# Fitting a nanobody to the helix and strand edge of a DinI family protein

The nanobody covers one face of a helix and the neighboring strand edge on a DinI family protein from Enterobacterales. This surface is hydrophobic in the middle, with charged side chains around its rim. All structures and binding effects here are computed and would need to be confirmed by experiment.

Target sequence: MPKPFVRVSVDRERQLPILQIFSLARTMNERLRAAIPDVETVISITGRDDISIQDRTPYEVTVIEAICREIWQWPER

Starting nanobody: QVQLQESGGGVVGPGGSLRLACAFSGRGVSPLAMAWFRQTPGEERDFVAAIRPSDDKTSYGDFVEGRFTITRDNAKNTVNLQMNFLKPEDTADYYCAALVDIGGGDLKLYWGQGTQVTVSS

Computed backbone of the complex, before any changes:
Amino acid sequence: MPKPFVRVSVDRERQLPILQIFSLARTMNERLRAAIPDVETVISITGRDDISIQDRTPYEVTVIEAICREIWQWPER
Amino acid sequence: QVQLQESGGGVVGPGGSLRLACAFSGRGVSPLAMAWFRQTPGEERDFVAAIRPSDDKTSYGDFVEGRFTITRDNAKNTVNLQMNFLKPEDTADYYCAALVDIGGGDLKLYWGQGTQVTVSS
């Protein structure tokens, strides 16, 4: 069974300082695991901001997206 | 597999000093950054200090006020936290943390087991 996890992609052009990366990773891990104890979270430095959620129910996806949106301010659509 | 092991915690009087160490182990990987956090029961982990191995750039939490220094030993993948002028409010469990590239540019945060620092009169 693939290990379910949440990948939070951050655009490389943001050039986040190391403290902000630690803060983001800490907050994501704590908040998501409080709601879904077995979730694994990774931060990816990529070419765009994104959230990718694998192998979760629609309810869990809704919860994860709400938490992520609260923690990280994504660009306007 | 990534492991972090803290050491150096203990009991000290106000104004005293302690030196914490954190050893990183992980086959074929090196951390992009390492940090210290601290926690008291029932509270979130507070940021203490961080260091980026690529250029040894450091950052500190505001409450540190110049009292602590984070350093790194390149040869041993070890970071140290020198803590001076300790106060009772510095009493906490101190955790080492590492951001590690686990492949494909995915960064994962790992934690050690913690080491207790107690500052008592």

Numbering is sequential along each chain, not an antibody scheme. Every swap is in the nanobody and is made on the template, meaning the best design so far.

## CDR3 and CDR1 across the hydrophobic face

Trial 1 combines Leu107Trp and Leu109Ile. Leu107 shares a backbone hydrogen bond with target Ile43, while Leu109 rests against target Phe22, Ala25 and Arg26. Computed binding goes down. The variant has no reliable placement, so the contacts cannot say why.

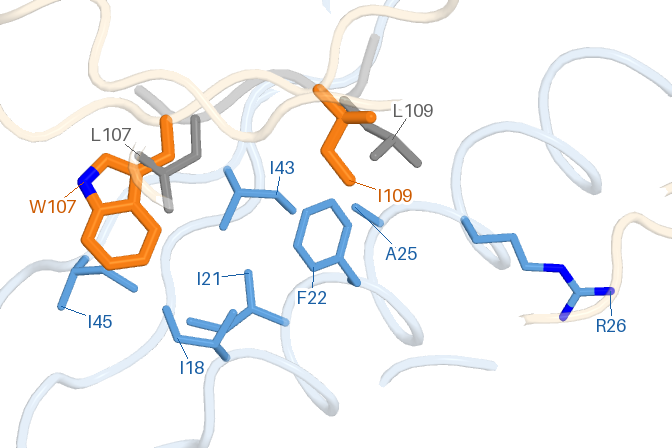
Leu107Trp and Leu109Ile near target Phe22, Arg26 and Ile43, with old side chains gray, new ones orange and target residues blue. The close-ups each come from a single predicted structure, whose polar contacts are dashed; a bond that most other predictions lack is treated as absent in the text.

Trial 2 pairs Leu99Tyr with Leu107Ile, again at the backbone link to target Ile43. Leu99 touches target Ile18, Ile21 and Phe22. Predicted binding is much weaker, and the pose is uncertain. Tyrosine may be too large or polar for this patch, though either swap could be responsible.

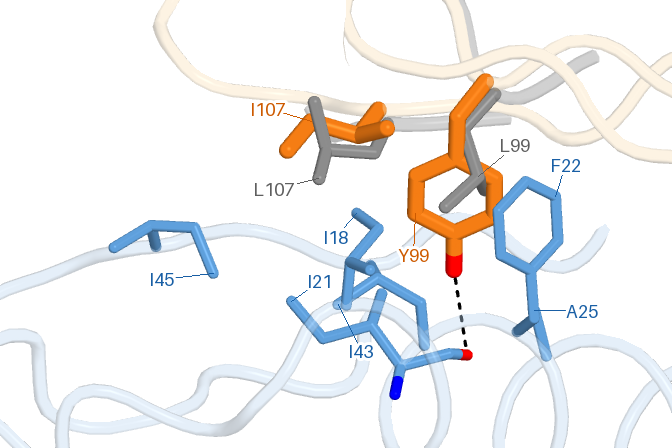
Leu99Tyr and Leu107Ile beside target Ile21, Phe22 and Ile43.

Trial 3 makes Ala33Gly and Asp56Gly. The Ala33 methyl meets target Ile18 and Phe22, whereas Asp56 has no lasting contact. The modelled interaction gets stronger, and both swaps enter the template. Gly33 only grazes those two residues and Gly56 stays unengaged. Removing the methyl might let the helix settle more comfortably, but neither swap is tested alone.

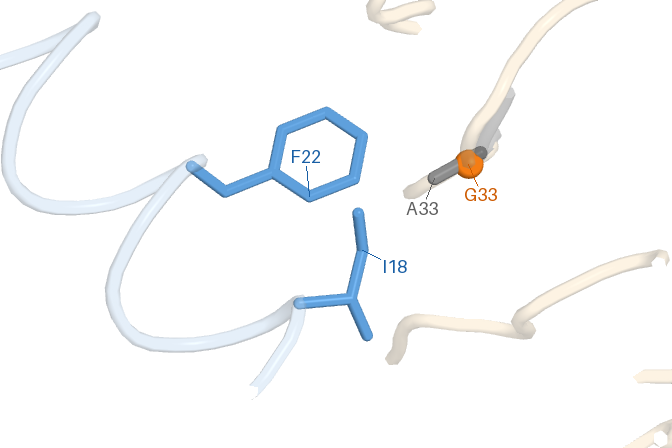
Ala33Gly facing target Ile18 and Phe22.

Trial 4 tries Ala35Val, where alanine touches target Phe22, and Leu107Phe at the link to target Ile43. The pair is predicted to destabilize the complex greatly. No clear pose emerges, but valine could crowd the target's ring.

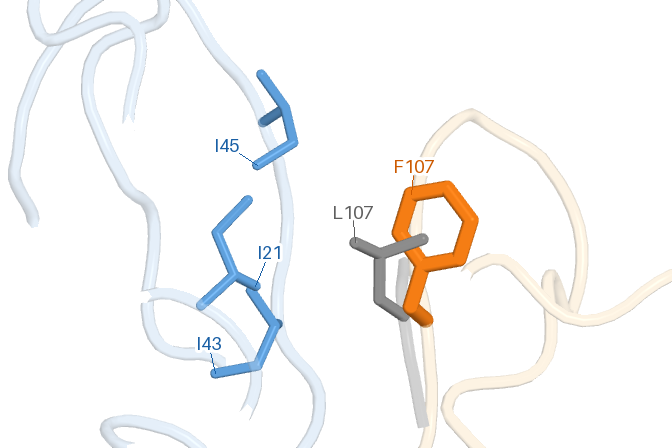
Leu107Phe near target Ile21, Ile43 and Ile45.

## CDR3 between the helix and the charged rim

Trial 5 introduces Leu109Lys and Tyr110Phe. Leu109 covers target Phe22, Ala25 and Arg26, while Tyr110 has no regular partner. Computed binding goes down sharply, leaving the new contacts unclear. A positive charge plausibly sits badly between a hydrophobic ring and an arginine.

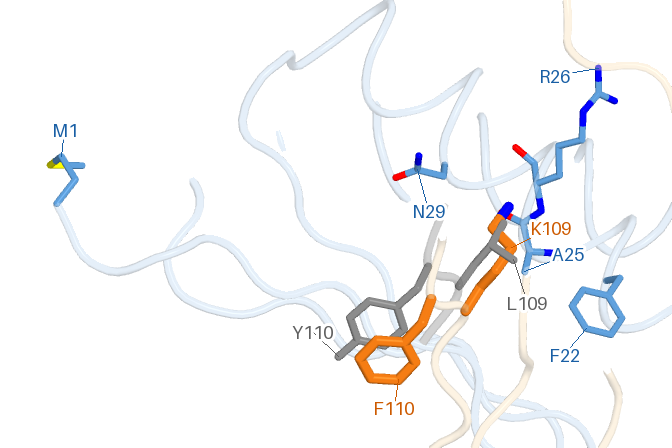
Leu109Lys and Tyr110Phe with target Phe22, Ala25 and Arg26.

Trial 6 makes Leu99Val and Lys108His. In this template, Leu99 contacts target Ile21 and Phe22, and Lys108 forms a salt bridge with target Glu40. The modelled interaction gets far weaker, with no dependable pose. Valine may fall short of the helix, and mostly neutral histidine is a poor substitute in a salt bridge.

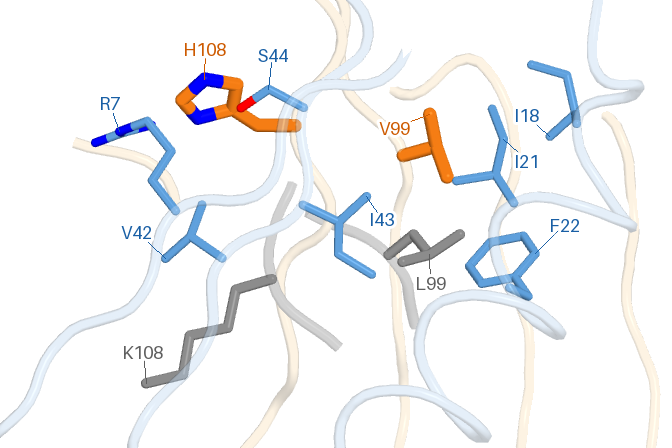
Leu99Val and Lys108His near target Ile21, Phe22 and Val42.

Trial 7 changes two leucines that touch target Phe22, through Leu99Phe and Leu109Asn. Predicted binding is much weaker. The arrangement is unresolved, but a rigid ring and a short polar amide could each spoil the hydrophobic fit.

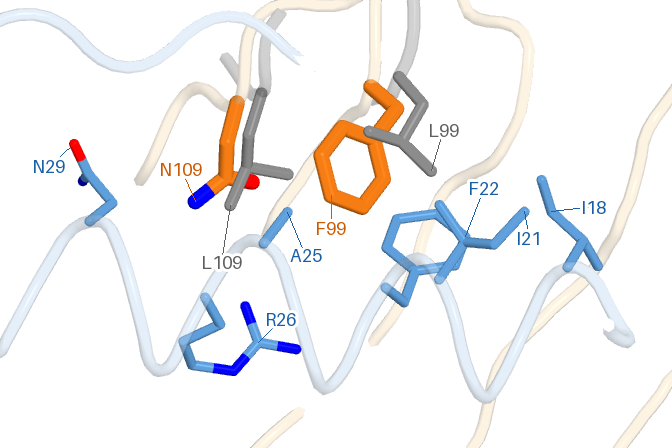
Leu99Phe and Leu109Asn around target Ile21, Phe22 and Ala25.

Trial 8 combines Met34Leu, at a residue that merely brushes target Phe22, with Lys108Thr at the bridge to target Glu40. Computed binding goes down steeply, and the nanobody's position is doubtful. Losing the positive charge is a likely contributor.

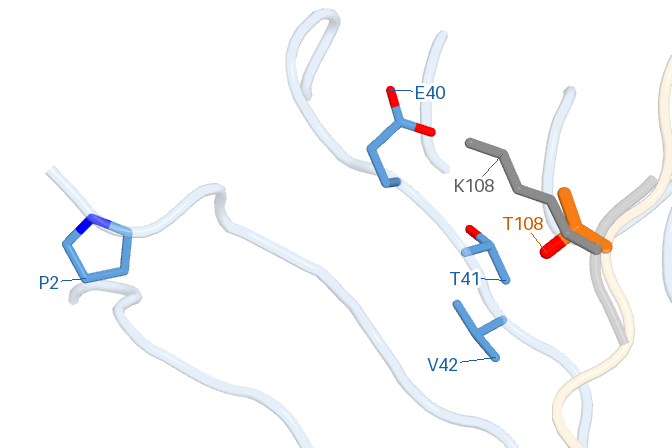
Lys108Thr beside target Glu40 and Val42.

## The strand edge

Trial 9 tests Gly105Ala and Leu109Val. Gly105 skims target Ile43, Ser44 and Ile45, and Leu109 spans target Phe22, Ala25 and Arg26. The swaps are predicted to destabilize the complex. Ala105 gains a backbone hydrogen bond to target Ile45, and binder Ala97 and Leu107 add packing. However, Val109 no longer reaches target Arg26, and binder Asp106 loses its packing against target Arg7. These losses may outweigh the gains.

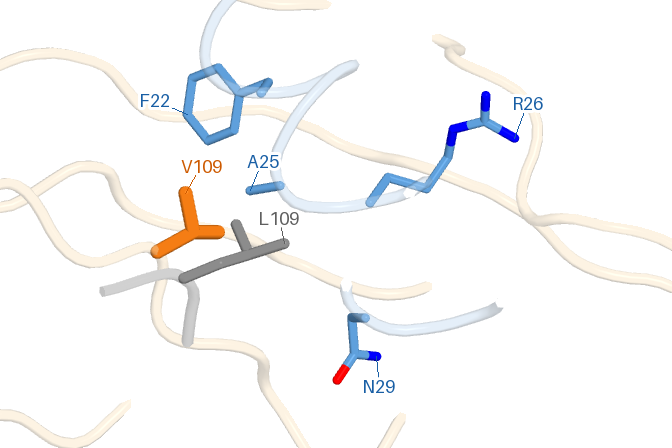
Leu109Val with target Phe22, Ala25 and Arg26.

Trial 10 pairs Gly104Ala, at a position without a consistent contact, with Leu107Arg at the link to target Ile43. The modelled interaction gets much weaker and yields no trustworthy pose. Although that link uses the backbone, the side chain lies near target isoleucines, which probably disfavor a charge.

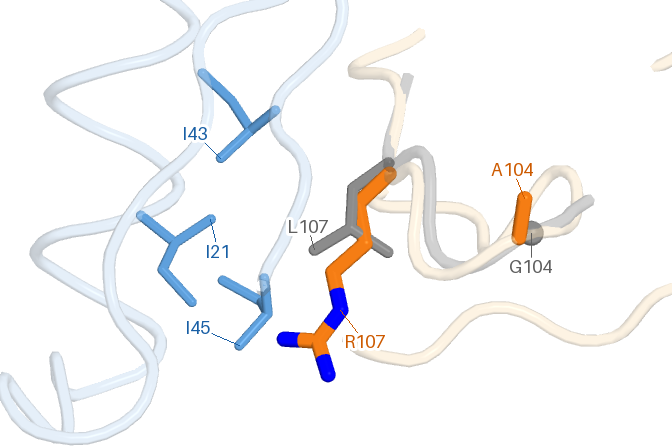
Leu107Arg and Gly104Ala near target Ile21, Ile43 and Ile45.

Trial 11 makes Ser59Asn, where serine touches target Leu19, and Leu107Lys at the same backbone link. Predicted binding is far weaker. The geometry is uncertain, but the result fits the idea that position 107 tolerates charge poorly.

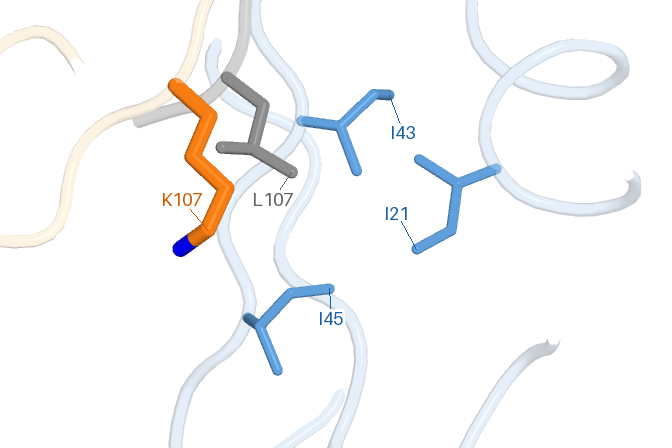
Leu107Lys, laid onto the earlier design's pose, near target Ile21, Ile43 and Ile45.

Trial 12 introduces Ile102Arg and Gly105Ser. Ile102 lightly touches target Val42, as Gly105 does target Ile43 through Ile45. Computed binding goes down a long way, and no pose is convincing. Such faint original contacts do not explain the loss.

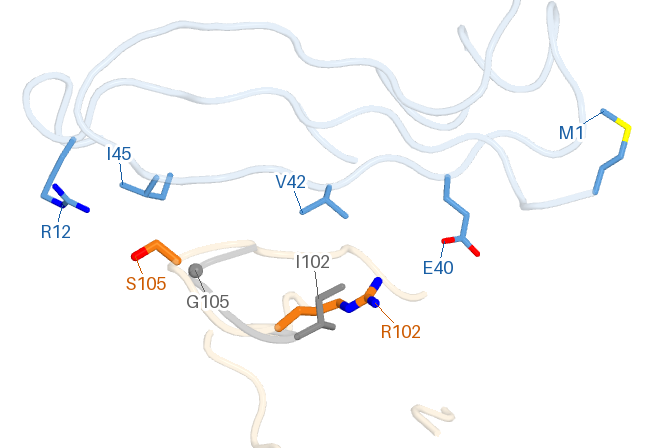
Gly105Ser and Ile102Arg with target Arg12, Val42 and Ile45.

Trial 13 combines Met34Asn and Asp106Ile. Met34 grazes target Phe22, while Asp106 lies against target Arg7 and Val42, forming a salt bridge with the arginine and a hydrogen bond with target Ser44. The pair is predicted to destabilize the complex severely. Asn34 still grazes the ring, and Ile106 keeps the packing but loses both polar bonds, suggesting that the carboxylate matters.

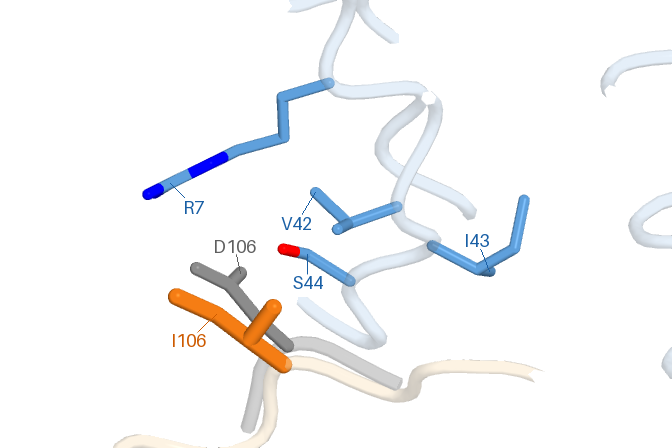
Asp106Ile facing target Arg7, Val42 and Ser44.

Trial 14 tries Ala35Leu, at a contact with target Phe22, and Asp106Glu, at the bridge to target Arg7. Predicted binding is much weaker, with the placement left in doubt. Glutamate keeps the charge, so its extra length or leucine's bulk may be the problem.

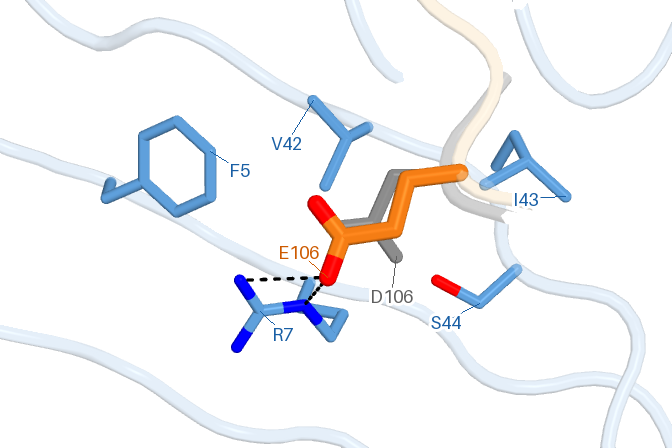
Asp106Glu near target Phe5, Arg7 and Ser44.

## Around the helix isoleucines

Trial 15 makes Leu32Tyr and Ile102Leu. Leu32 only just reaches target Ile18, and Ile102 is similarly marginal at target Val42. Computed binding goes up, so the template takes both swaps. Tyr32 lies against target Ile18 and Ile21, while Leu102 has no persistent contact. Binder Ala50 also gains packing with target Ile18, and binder Ala97 with target Phe22. The broad ring probably helps by covering exposed hydrophobic surface, though its effect is not isolated.

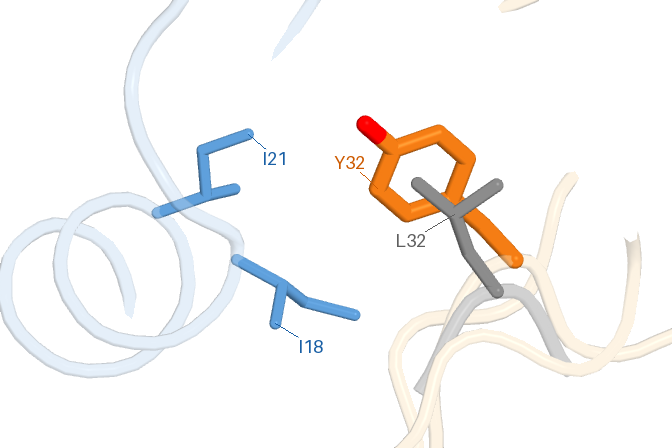
Leu32Tyr beside target Ile18 and Ile21.

Trial 16 applies Leu99Tyr and Leu109Gln to the leucines bordering target Phe22. The modelled interaction gets far weaker. New contacts cannot be assigned, but both swaps put polar groups where hydrocarbon seems preferred.

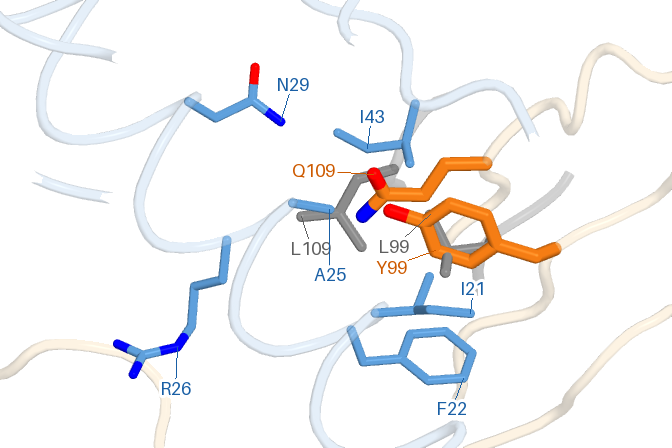
Leu99Tyr and Leu109Gln around target Ile21, Phe22 and Arg26.

Trial 17 pairs Tyr32Asp with Gly33Leu. Tyr32 covers target Ile18 and Ile21, and Gly33 skims target Ile18 and Phe22. Predicted binding is weaker. Asp32 disengages, while Leu33 contacts all three residues. Binder Ser59 loses its packing with target Leu19, as does binder Leu107 with target Ile43, so filling the space at position 33 may shift the rest of the interface.

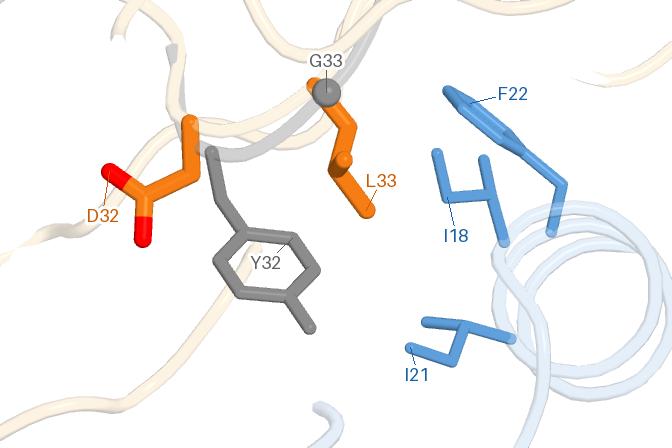
Gly33Leu and Tyr32Asp with target Ile18, Ile21 and Phe22.

Trial 18 tests Leu99Phe, where leucine meets target Ile21 and Phe22, and Lys108Ala at the bridge to target Glu40. Computed binding goes down sharply. Phe99 additionally reaches target Ala25, and new contacts form with target Ile45. However, the salt bridge disappears, binder Leu109 leaves target Ala25 and Arg26, and binder Ala50 leaves target Phe22. The larger ring may displace its neighbors, compounding the lost charge.

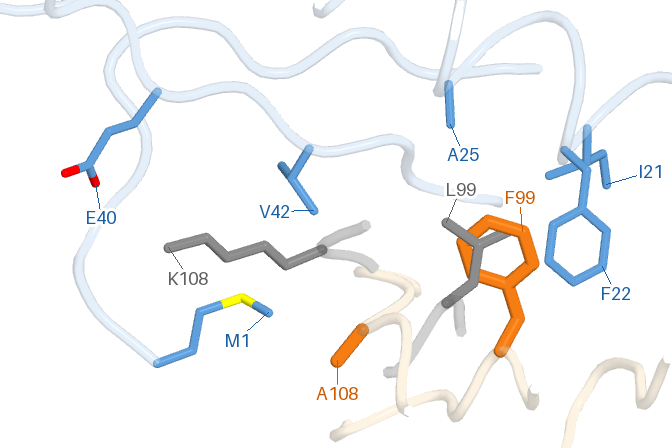
Leu99Phe and Lys108Ala near target Phe22, Ala25 and Glu40.

## The whole interface

The best design comes from trial 15 and carries Leu32Tyr, Ala33Gly, Asp56Gly and Ile102Leu. Its predicted binding is much stronger than the starting nanobody's, and its interface is modelled with confidence.

Final nanobody: QVQLQESGGGVVGPGGSLRLACAFSGRGVSPYGMAWFRQTPGEERDFVAAIRPSDGKTSYGDFVEGRFTITRDNAKNTVNLQMNFLKPEDTADYYCAALVDLGGGDLKLYWGQGTQVTVSS

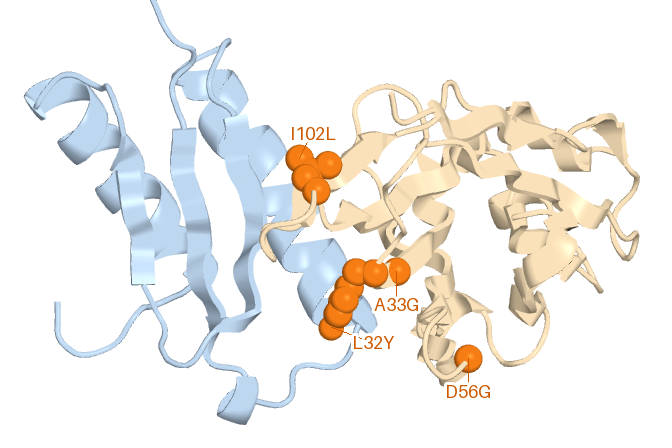
The final complex, with the target pale blue, the nanobody pale orange and side chains that differ from the start as orange spheres.

Because the swaps come in pairs, preferences at single positions are inferences. On the helix, the predictions favor a close hydrophobic fit around target Phe22, built from binder Ala35, Phe37, Ala50, Ala97, Leu99 and Leu109. They also favor an aromatic residue at binder position 32, covering target Ile18 and Ile21, with a very small neighbor at 33.

Along the strand and rim, the favored design keeps binder Leu107 paired with target Ile43. It also matches charges, with binder Asp106, Lys108 and Glu44 meeting target Arg7, Glu40 and Arg26, respectively.

The predictions argue against enlarging binder position 35, reshaping the leucines at 99, 107 and 109 or making them polar, and removing the charges at 106 and 108. They favor adding hydrophobic cover at the edge of the site while leaving the central packing and salt bridges intact.